# Mutating a nanobody against a RimI-like acetylase

A tyrosine on one of the target's strands, with two tryptophans nearby, marks this site on the ribosomal protein S18 acetylase RimI-like enzyme from Actinomycetes. In the starting model, three consecutive residues of the nanobody's CDR3 loop touched it, while CDR1 and CDR2 reached neighboring helices and loops. All structures and outcomes here were computed, and none was measured in an experiment.

Target sequence: METTPAAAPPLRLVPMTDEEYAPRRAAMIEAHAQGVAAAGGLPVDETRQASERQSDELLPQGVQTPDMLLFLGMVAEQSVGWLWIGLPRTPDRPEMAWIYYVAVDPGHRAKGYGRALLLAAERELTRRGVPRLGLNVYGHNTVAIGLYQSLGFEVTAQQMAKPLPEA

Starting nanobody: DVQLQESGGGSVQAGGSLTLSCTASGLGVGFQRMGWYRQAPGKERELIATIFGRRVINYKDSVQGRFIITRDNTGDNTKSTVTLQMNRLKPEDTAVYYCNTENLWGPRQTWGQGTRVTVSS

This is the structural model for those sequences.
């Protein structure tokens, strides 16, 4: 029995090197700072500095930081995106890994790679015996929210706000 | 590392008011989500109010309309003071109140030492 067409190569997670992380760091910090600024009604320039400092505190040894997994997503020999996962380490969430960042590379978007990255991460964490995976997503990021819900992520907490009429 | 200090607790008669204060110190702490939890004797710790930035505020239903959370940051955002004004206090508000903040990237949380509030009937 013969299959036609051939299946696309599966997405593989490959550990990043420092040389691969370095050119991606600035875009990650910018994306995070924009989300914080939008969600909090804050100046982005100030949040960028805070986002950068706190990411450096989380990755004091870069890609070799213990309990931090930074992966390229590879399809065949081509990088299509990357992600940063923290293994469970916080006392108040002791069995939950955390997605700190996930991105599809420019030029590869809208091809299902965001879903493929997350599914590959789930397989890797399952292989490691991790029972839960969490993340934070801001309410304005409706595309990401839709993706996460389609993968079975459930809301565990929400912050909501409304403007009040001007006097 | 972020450090938190709560103050302002004490004893008050039902219907009275108290103001709790929480001062957070650390790099970027002025941008972090901050909140108040409380734990009554024999109960689990419960979230009662949060503030993110200056305007994204949430309250638990049981304190809505009675408690007001506000925030004042230093200009360099290395120090943030969050205030919980508690009005029309009821005996069921008796608890230890904890200030909390969460790293911008998550999921790490930092807790204050707690401040006791006692409301007499």
């Amino acid at each position: 029995m013969e299959t036609t067409p051939a299946a696309a190569p599966p997405l593989r997670l490959v550990p990043m090197t420092d040389e691969e992380y370095a050119p991606r760091r600035a875009a990650m910090i910018e994306a995070h700072a924009q989300g914080v600024a939008a969600a909090g009604g804050l100046p982005v320039d100030e949040t960028r500095q805070a986002s950068e400092r706190q990411s450096d505190e989380l990755l004091p040894q870069g890609v070799q930081t213990p309990d931090m997994l930074l992966f390229l997503g590879m399809v065949a020999e081509q990088s299509v995106g990357w992600l940063w996962i923290g293994l469970p380490r916080t006392p108040d969430r002791p069995e939950m890994a955390w997605i700190y960042y996930v991105a599809v590379d420019p030029g590869h978007r809208a091809k299902g790679y965001g879903r493929a990255l997350l599914l590959a991460a789930e397989r890797e964490l399952t292989r490691r015996g991790v029972p839960r995976l969490g993340l934070n997503v801001y309410g304005h990021n409706t595309v990401a929210i839709g993706l996460y819900q389609s993968l079975g992520f459930e809301v565990t907490a929400q912050q909501m706000a409304k403007p009040l009429p001007e006097a | 590392d972020v450090q938190l200090q709560e103050s302002g607790g004490g004893s008050v008669q039902a219907g009275g008011s108290l103001t709790l204060s929480c001062t957070a110190s650390g790099l970027g702490v002025g941008f972090q989500r901050m909140g108040w939890y409380r734990q009554a004797p024999g109960k689990e710790r419960e979230l009662i109010a949060t503030i993110f930035g200056r305007r994204v505020i949430n309250y638990k239903d049981s304190v809505q309309g009675r408690f007001i959370i506000t925030r004042d940051n230093t200009g360099d955002n290395t120090k943030s003071t969050v205030t919980l004004q508690m009005n029309r206090l009821k005996p069921e508000d008796t608890a230890v109140y904890y200030c909390n903040t969460e790293n911008l990237w998550g999921p790490r949380q930092t807790w204050g030492q707690g401040t006791r509030v006692t409301v007499s009937s």

Residues are numbered sequentially along each chain, with no antibody numbering scheme. Each round mutated the best nanobody so far, called the parent, and was compared with it.

## Round 1: N58Q+G106R+Q109E

The nanobody's N58 lay against target Q159 and hydrogen-bonded to the M160 backbone. G106 made a backbone hydrogen bond to target Y100, and Q109 grazed target D92 and R93.

The mutant came out far behind in the prediction and was dropped. It could not be placed reliably on the target, so no contacts show which mutation was responsible.

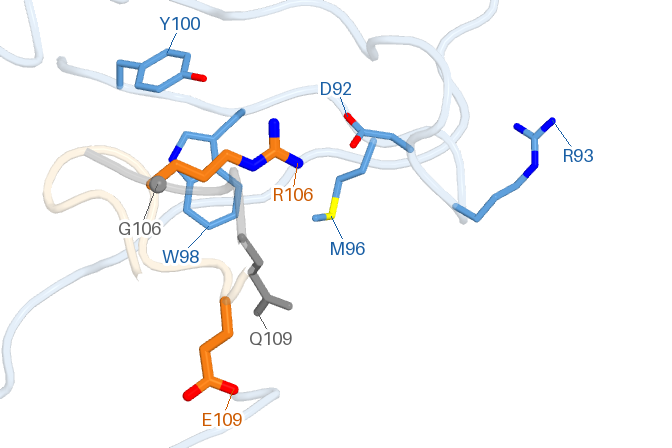
G106R and Q109E near target D92, R93, W98 and Y100, with old side chains gray, new ones orange and target residues blue. Here and below, any dashes link polar atoms that lie close in one sampled model; only those that persist from model to model count as bonds in the text.

## Round 2: L104T

In CDR3, L104 rested on target V36, A50 and Q54, and its backbone hydrogen-bonded to H32 and Q54.

Threonine underperformed in silico and was set aside. The modelled complex was too uncertain to read, though this parent may have relied on leucine's larger nonpolar surface.

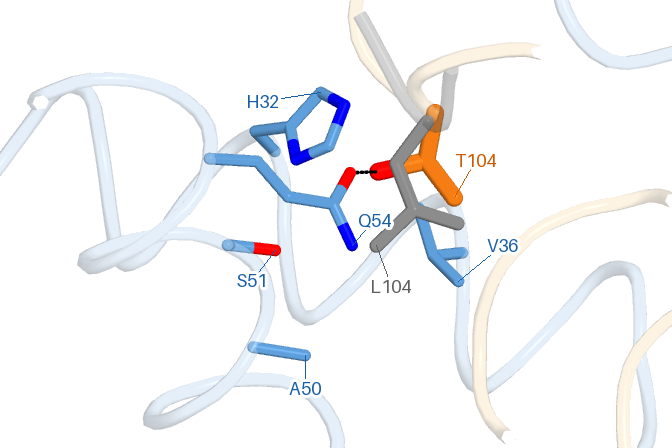
L104T beside target H32, V36, A50 and Q54.

## Round 3: G28Y

G28, in CDR1, only brushed A50 and Q54 on a target helix.

The mutation was computed to be favorable and gave the new parent. Tyrosine lay against target Q49, A50 and R53 and hydrogen-bonded to Q49. Covering this stretch of helix probably outweighed losses elsewhere, including the backbone bond from L27 to target Q54.

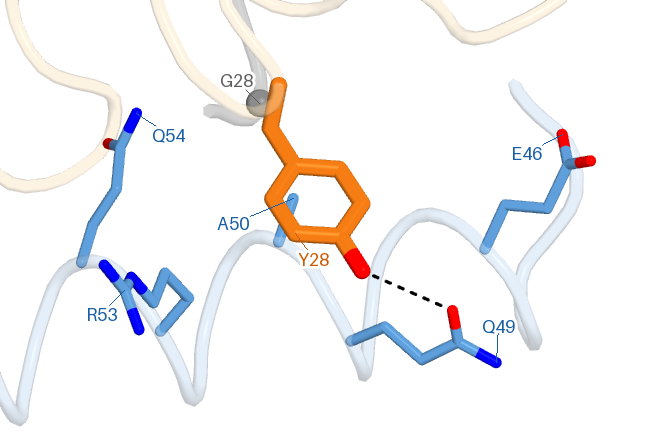
G28Y beside target Q49, A50, R53 and Q54.

## Round 4: N58S

N58, in CDR2, still touched target Q159 and bonded to the M160 backbone.

Serine came out level with the parent and was not kept. It made no lasting contact, which suggests that asparagine's interactions contributed little.

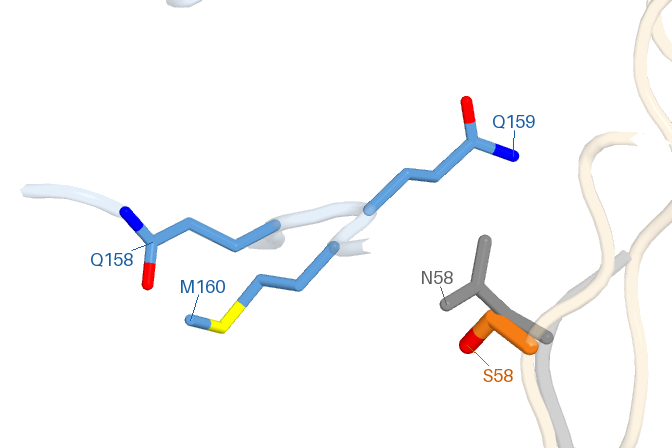
N58S near target Q158, Q159 and M160.

## Round 5: Q109K

Q109 sat at the edge of CDR3's footprint, just reaching target D92 and R93.

The change was computed to be neutral, and the parent stayed. Lysine formed no stable contact, even with acidic D92, and probably remained in solvent.

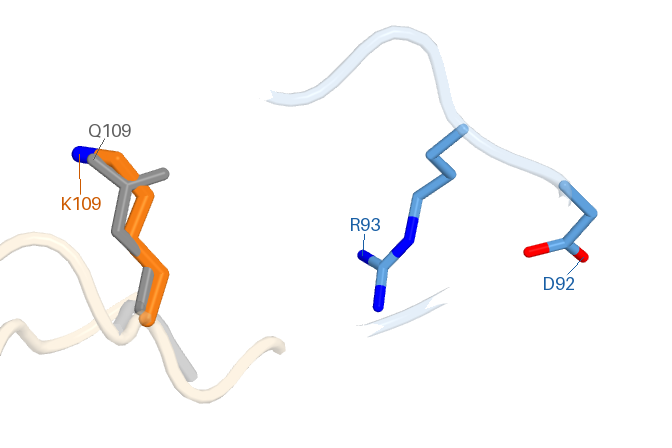
Q109K near target D92 and R93.

## Round 6: G106D

G106 met target Y100 through a backbone hydrogen bond.

Aspartate was computed to be unfavorable and was discarded. It pressed against target W98 and Y100, the hydrogen bond disappeared, and neighboring P107 lost contact with Y100. A carboxylate is costly to strip of water, and any side chain may crowd this spot.

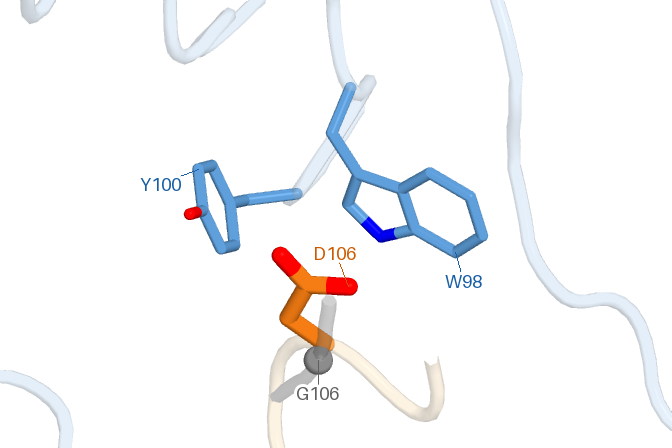
G106D beside target W98 and Y100.

## Round 7: Y28F+G53I+E102I

Y28 covered target Q49, A50 and R53, with a hydrogen bond to Q49. G53 skimmed target G40 and L42, and E102 formed a salt bridge with target R93.

This set underperformed by a wide margin in silico and was dropped. F28 kept the packing without the hydrogen bond, and I102 lost the salt bridge. I53 reached target L42, while adjacent F52 came away from target V36 and G40. Isoleucine may have displaced its neighbor, but the three effects cannot be separated.

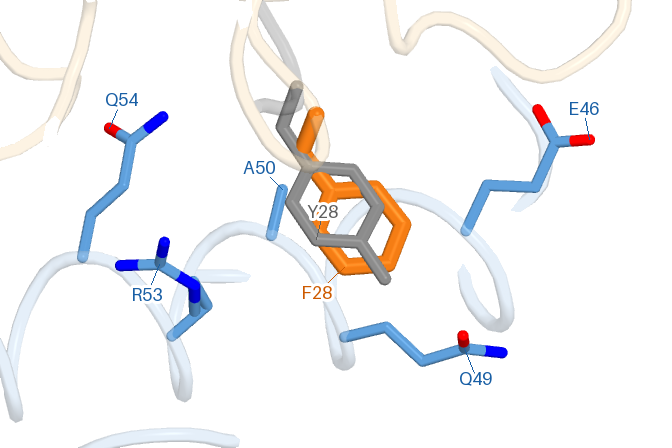
Y28F beside target Q49, A50 and R53.

## Round 8: L27W+F52I+P107V

L27 lightly touched target R53 and Q54. F52 covered target V36, A39, G40 and L42, and P107 lay on target R93, W98 and Y100.

The prediction put the mutant far behind, so the parent remained. I52 hardly reached the target, and V107 shifted to target L58 and Y100. W27 settled on target A50 and R53, while Y28 lost Q49 and R53. Both the uncovered nonpolar patch and competition between the CDR1 rings are plausible causes.

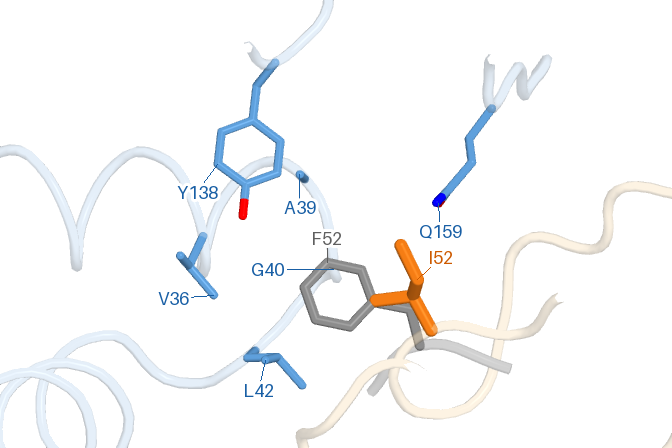
F52I near target V36, A39, G40 and L42.

## Round 9: G53A

G53, in CDR2, made only glancing contact with target G40 and L42.

Alanine performed about the same in silico and was not adopted. Its methyl group fitted against both residues, apparently adding too little surface to matter.

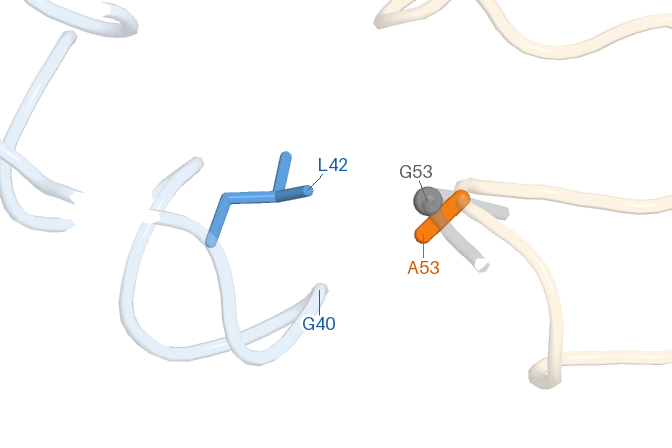
G53A beside target G40 and L42.

## Round 10: V56K+N58A+P107L

V56 rested on target G40, N58 on target Q159 and M160, and P107 on target R93, W98 and Y100.

The combination came out even in the prediction, leaving the parent unchanged. K56 touched target A39 and G40, A58 kept Q159, and L107 moved to target L58. G106 traded its bond to target Y100 for one to R93, and R108 gained a salt bridge with target D92. Gains and losses may have cancelled.

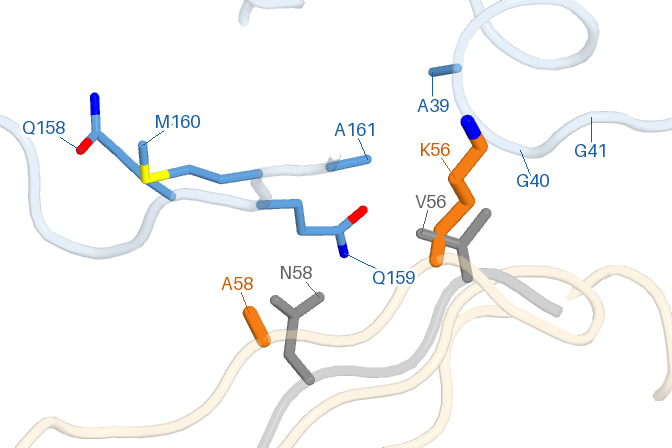
V56K and N58A near target A39, G40, Q159 and M160.

## Round 11: F31L

In CDR1, F31 lay across target L42, E46, T47 and A50.

Leucine outperformed it in silico and was carried forward. L31 kept only L42 and E46, while framework residue N77 gained a hydrogen bond to target E46. The smaller side chain may have let the nanobody settle better against this helix.

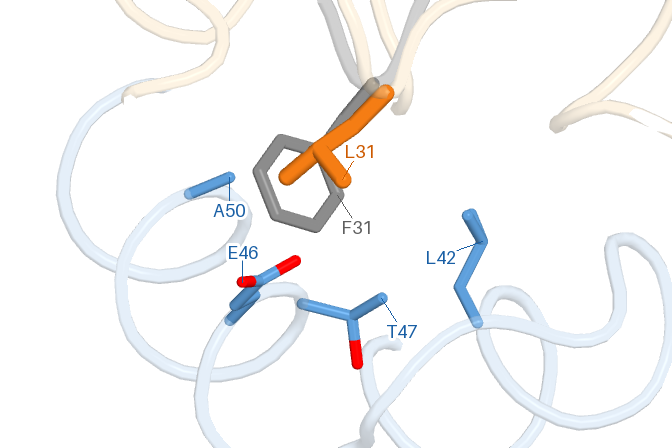
F31L beside target L42, E46, T47 and A50.

## Round 12: R33P+E102R+L104T

R33 grazed target Q159, and E102 now only grazed target R93. L104 rested on target A50 and Q54, with backbone bonds to H32 and Q54.

The trio came out ahead in the prediction and became the parent. P33 and R102 only brushed target Q159 and N136, respectively. T104 kept the H32 bond and touched target V36. These contacts do not explain the gain. L104T alone had been unfavorable in round 2, so its effect may depend on the surrounding sequence, or its partners may have compensated for it.

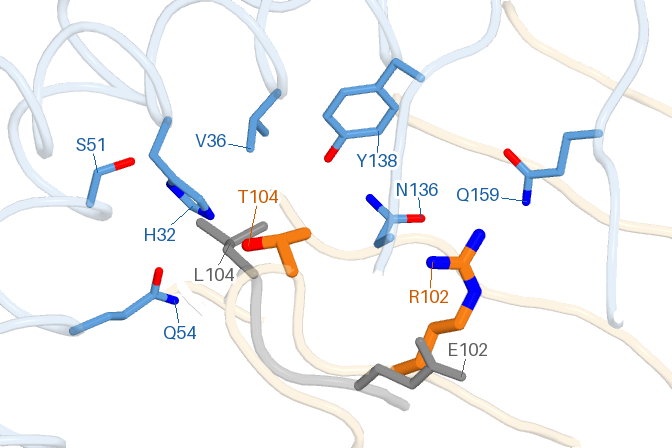
L104T and E102R near target H32, V36, Q54 and N136.

## Round 13: Y28F+F52M+N58Y

Y28 lay on target A50 and R53, F52 covered target V36, A39, G40 and L42, and N58 bonded to the target's M160 backbone.

Together the mutations were computed to be unfavorable, and none was kept. F28 preserved its packing and added target Q49. M52 lost L42, Y58 lost the hydrogen bond, and V56 left target G40. A looser CDR2 fit is a likely cause, though no mutation was isolated.

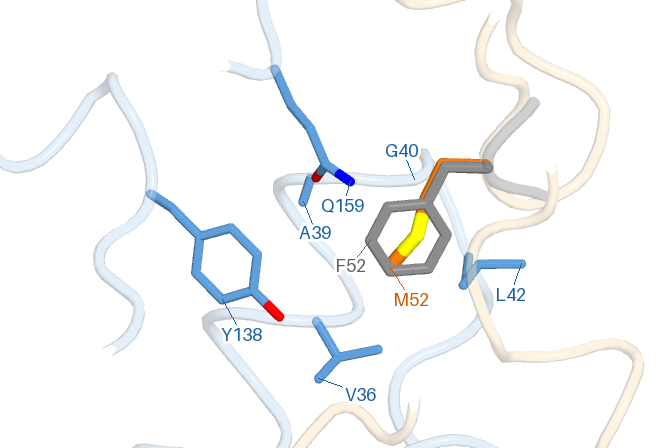
F52M beside target V36, A39, G40 and L42.

## Round 14: L27H

L27 sat on the fringe of CDR1's footprint, near target R53 and E57.

Histidine made no real difference in silico, and the parent stood. It lay against R53 and hydrogen-bonded to it, but an exposed bond may gain little over bonding to water.

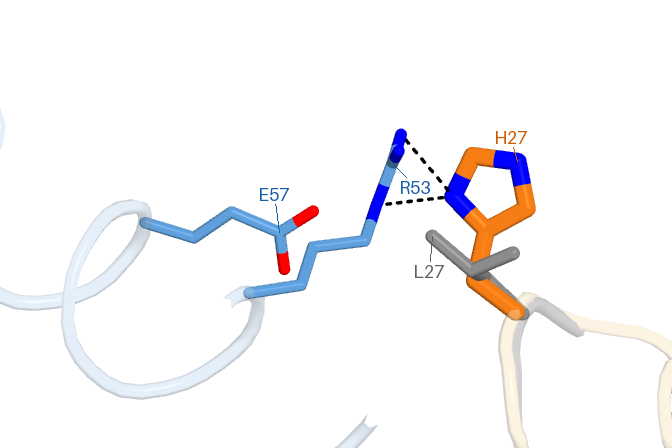
L27H near target R53 and E57.

## Round 15: Y28G

Y28 held its ring against target A50 and R53.

The reversion was computed to be strongly unfavorable, so tyrosine stayed. Glycine barely reached target A50 and Q54. Because this parent had no steady bond from Y28 to target Q49, the result suggests that the ring's packing is what mattered.

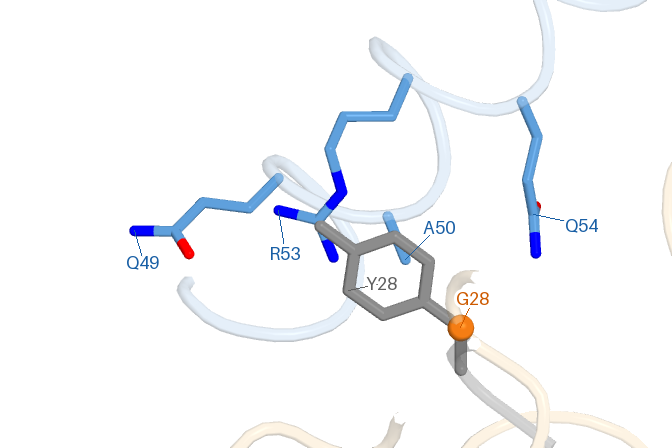
Y28G beside target A50, R53 and Q54.

## Round 16: L31V+G106L+P107L

L31 touched target L42 and E46, G106 skimmed target W98 and Y100, and P107 rested on W98.

The mutant fell far behind in the prediction and was dropped. V31 retained only faint contacts. L106 pressed on target L58 and Y100, L107 touched target W98 and N136, and W105 lost its hydrogen bond to the target's S51 backbone. Valine may be too short, and the leucines may have pushed W105 out of position.

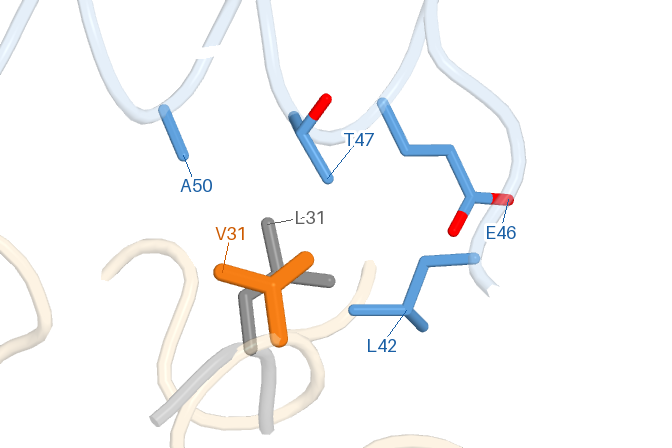
L31V beside target L42, E46, T47 and A50.

## The best design

The round 12 design, carrying G28Y+F31L+R33P+E102R+L104T, was the best overall. It far outperformed the starting nanobody in silico, and its interface was predicted with confidence.

Final nanobody: DVQLQESGGGSVQAGGSLTLSCTASGLYVGLQPMGWYRQAPGKERELIATIFGRRVINYKDSVQGRFIITRDNTGDNTKSTVTLQMNRLKPEDTAVYYCNTRNTWGPRQTWGQGTRVTVSS

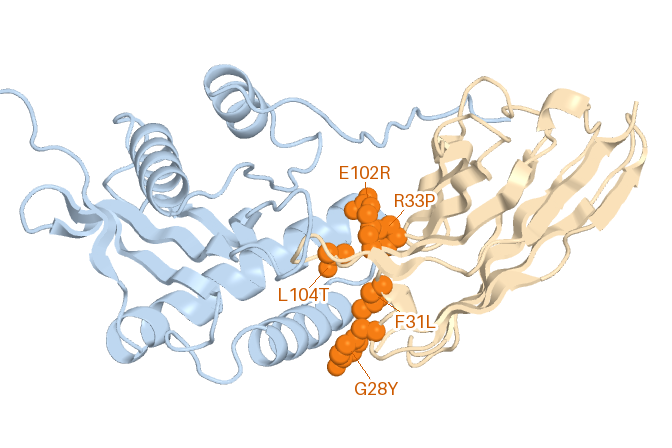
The final complex, with the target pale blue, the nanobody pale orange and side chains that differ from the start as orange spheres.

## What this target wants

The modelled interface centers on the nanobody's W105, enclosed by target M28, H32, S51, Q54, S55, L58, W84 and Y100. It was never mutated, so its importance is inferred from its contacts. Beside it, residue 104 bonds through its backbone to target H32, and P107 rests on target W98.

The predictions favor tyrosine at nanobody position 28, covering target A50 and R53, and leucine at 31, against target L42 and E46. They also appear to favor phenylalanine at 52, over target V36, A39, G40 and L42, although its replacements were tested only in combinations. P33, R102 and T104 are supported only as a set.

Single substitutions at nanobody positions 27, 53, 58 and 109 changed little, even when they added contacts. The predictions argue against removing the ring at 28 or replacing glycine at 106, where aspartate was unfavorable alone and arginine and leucine appeared only in designs that fell far behind.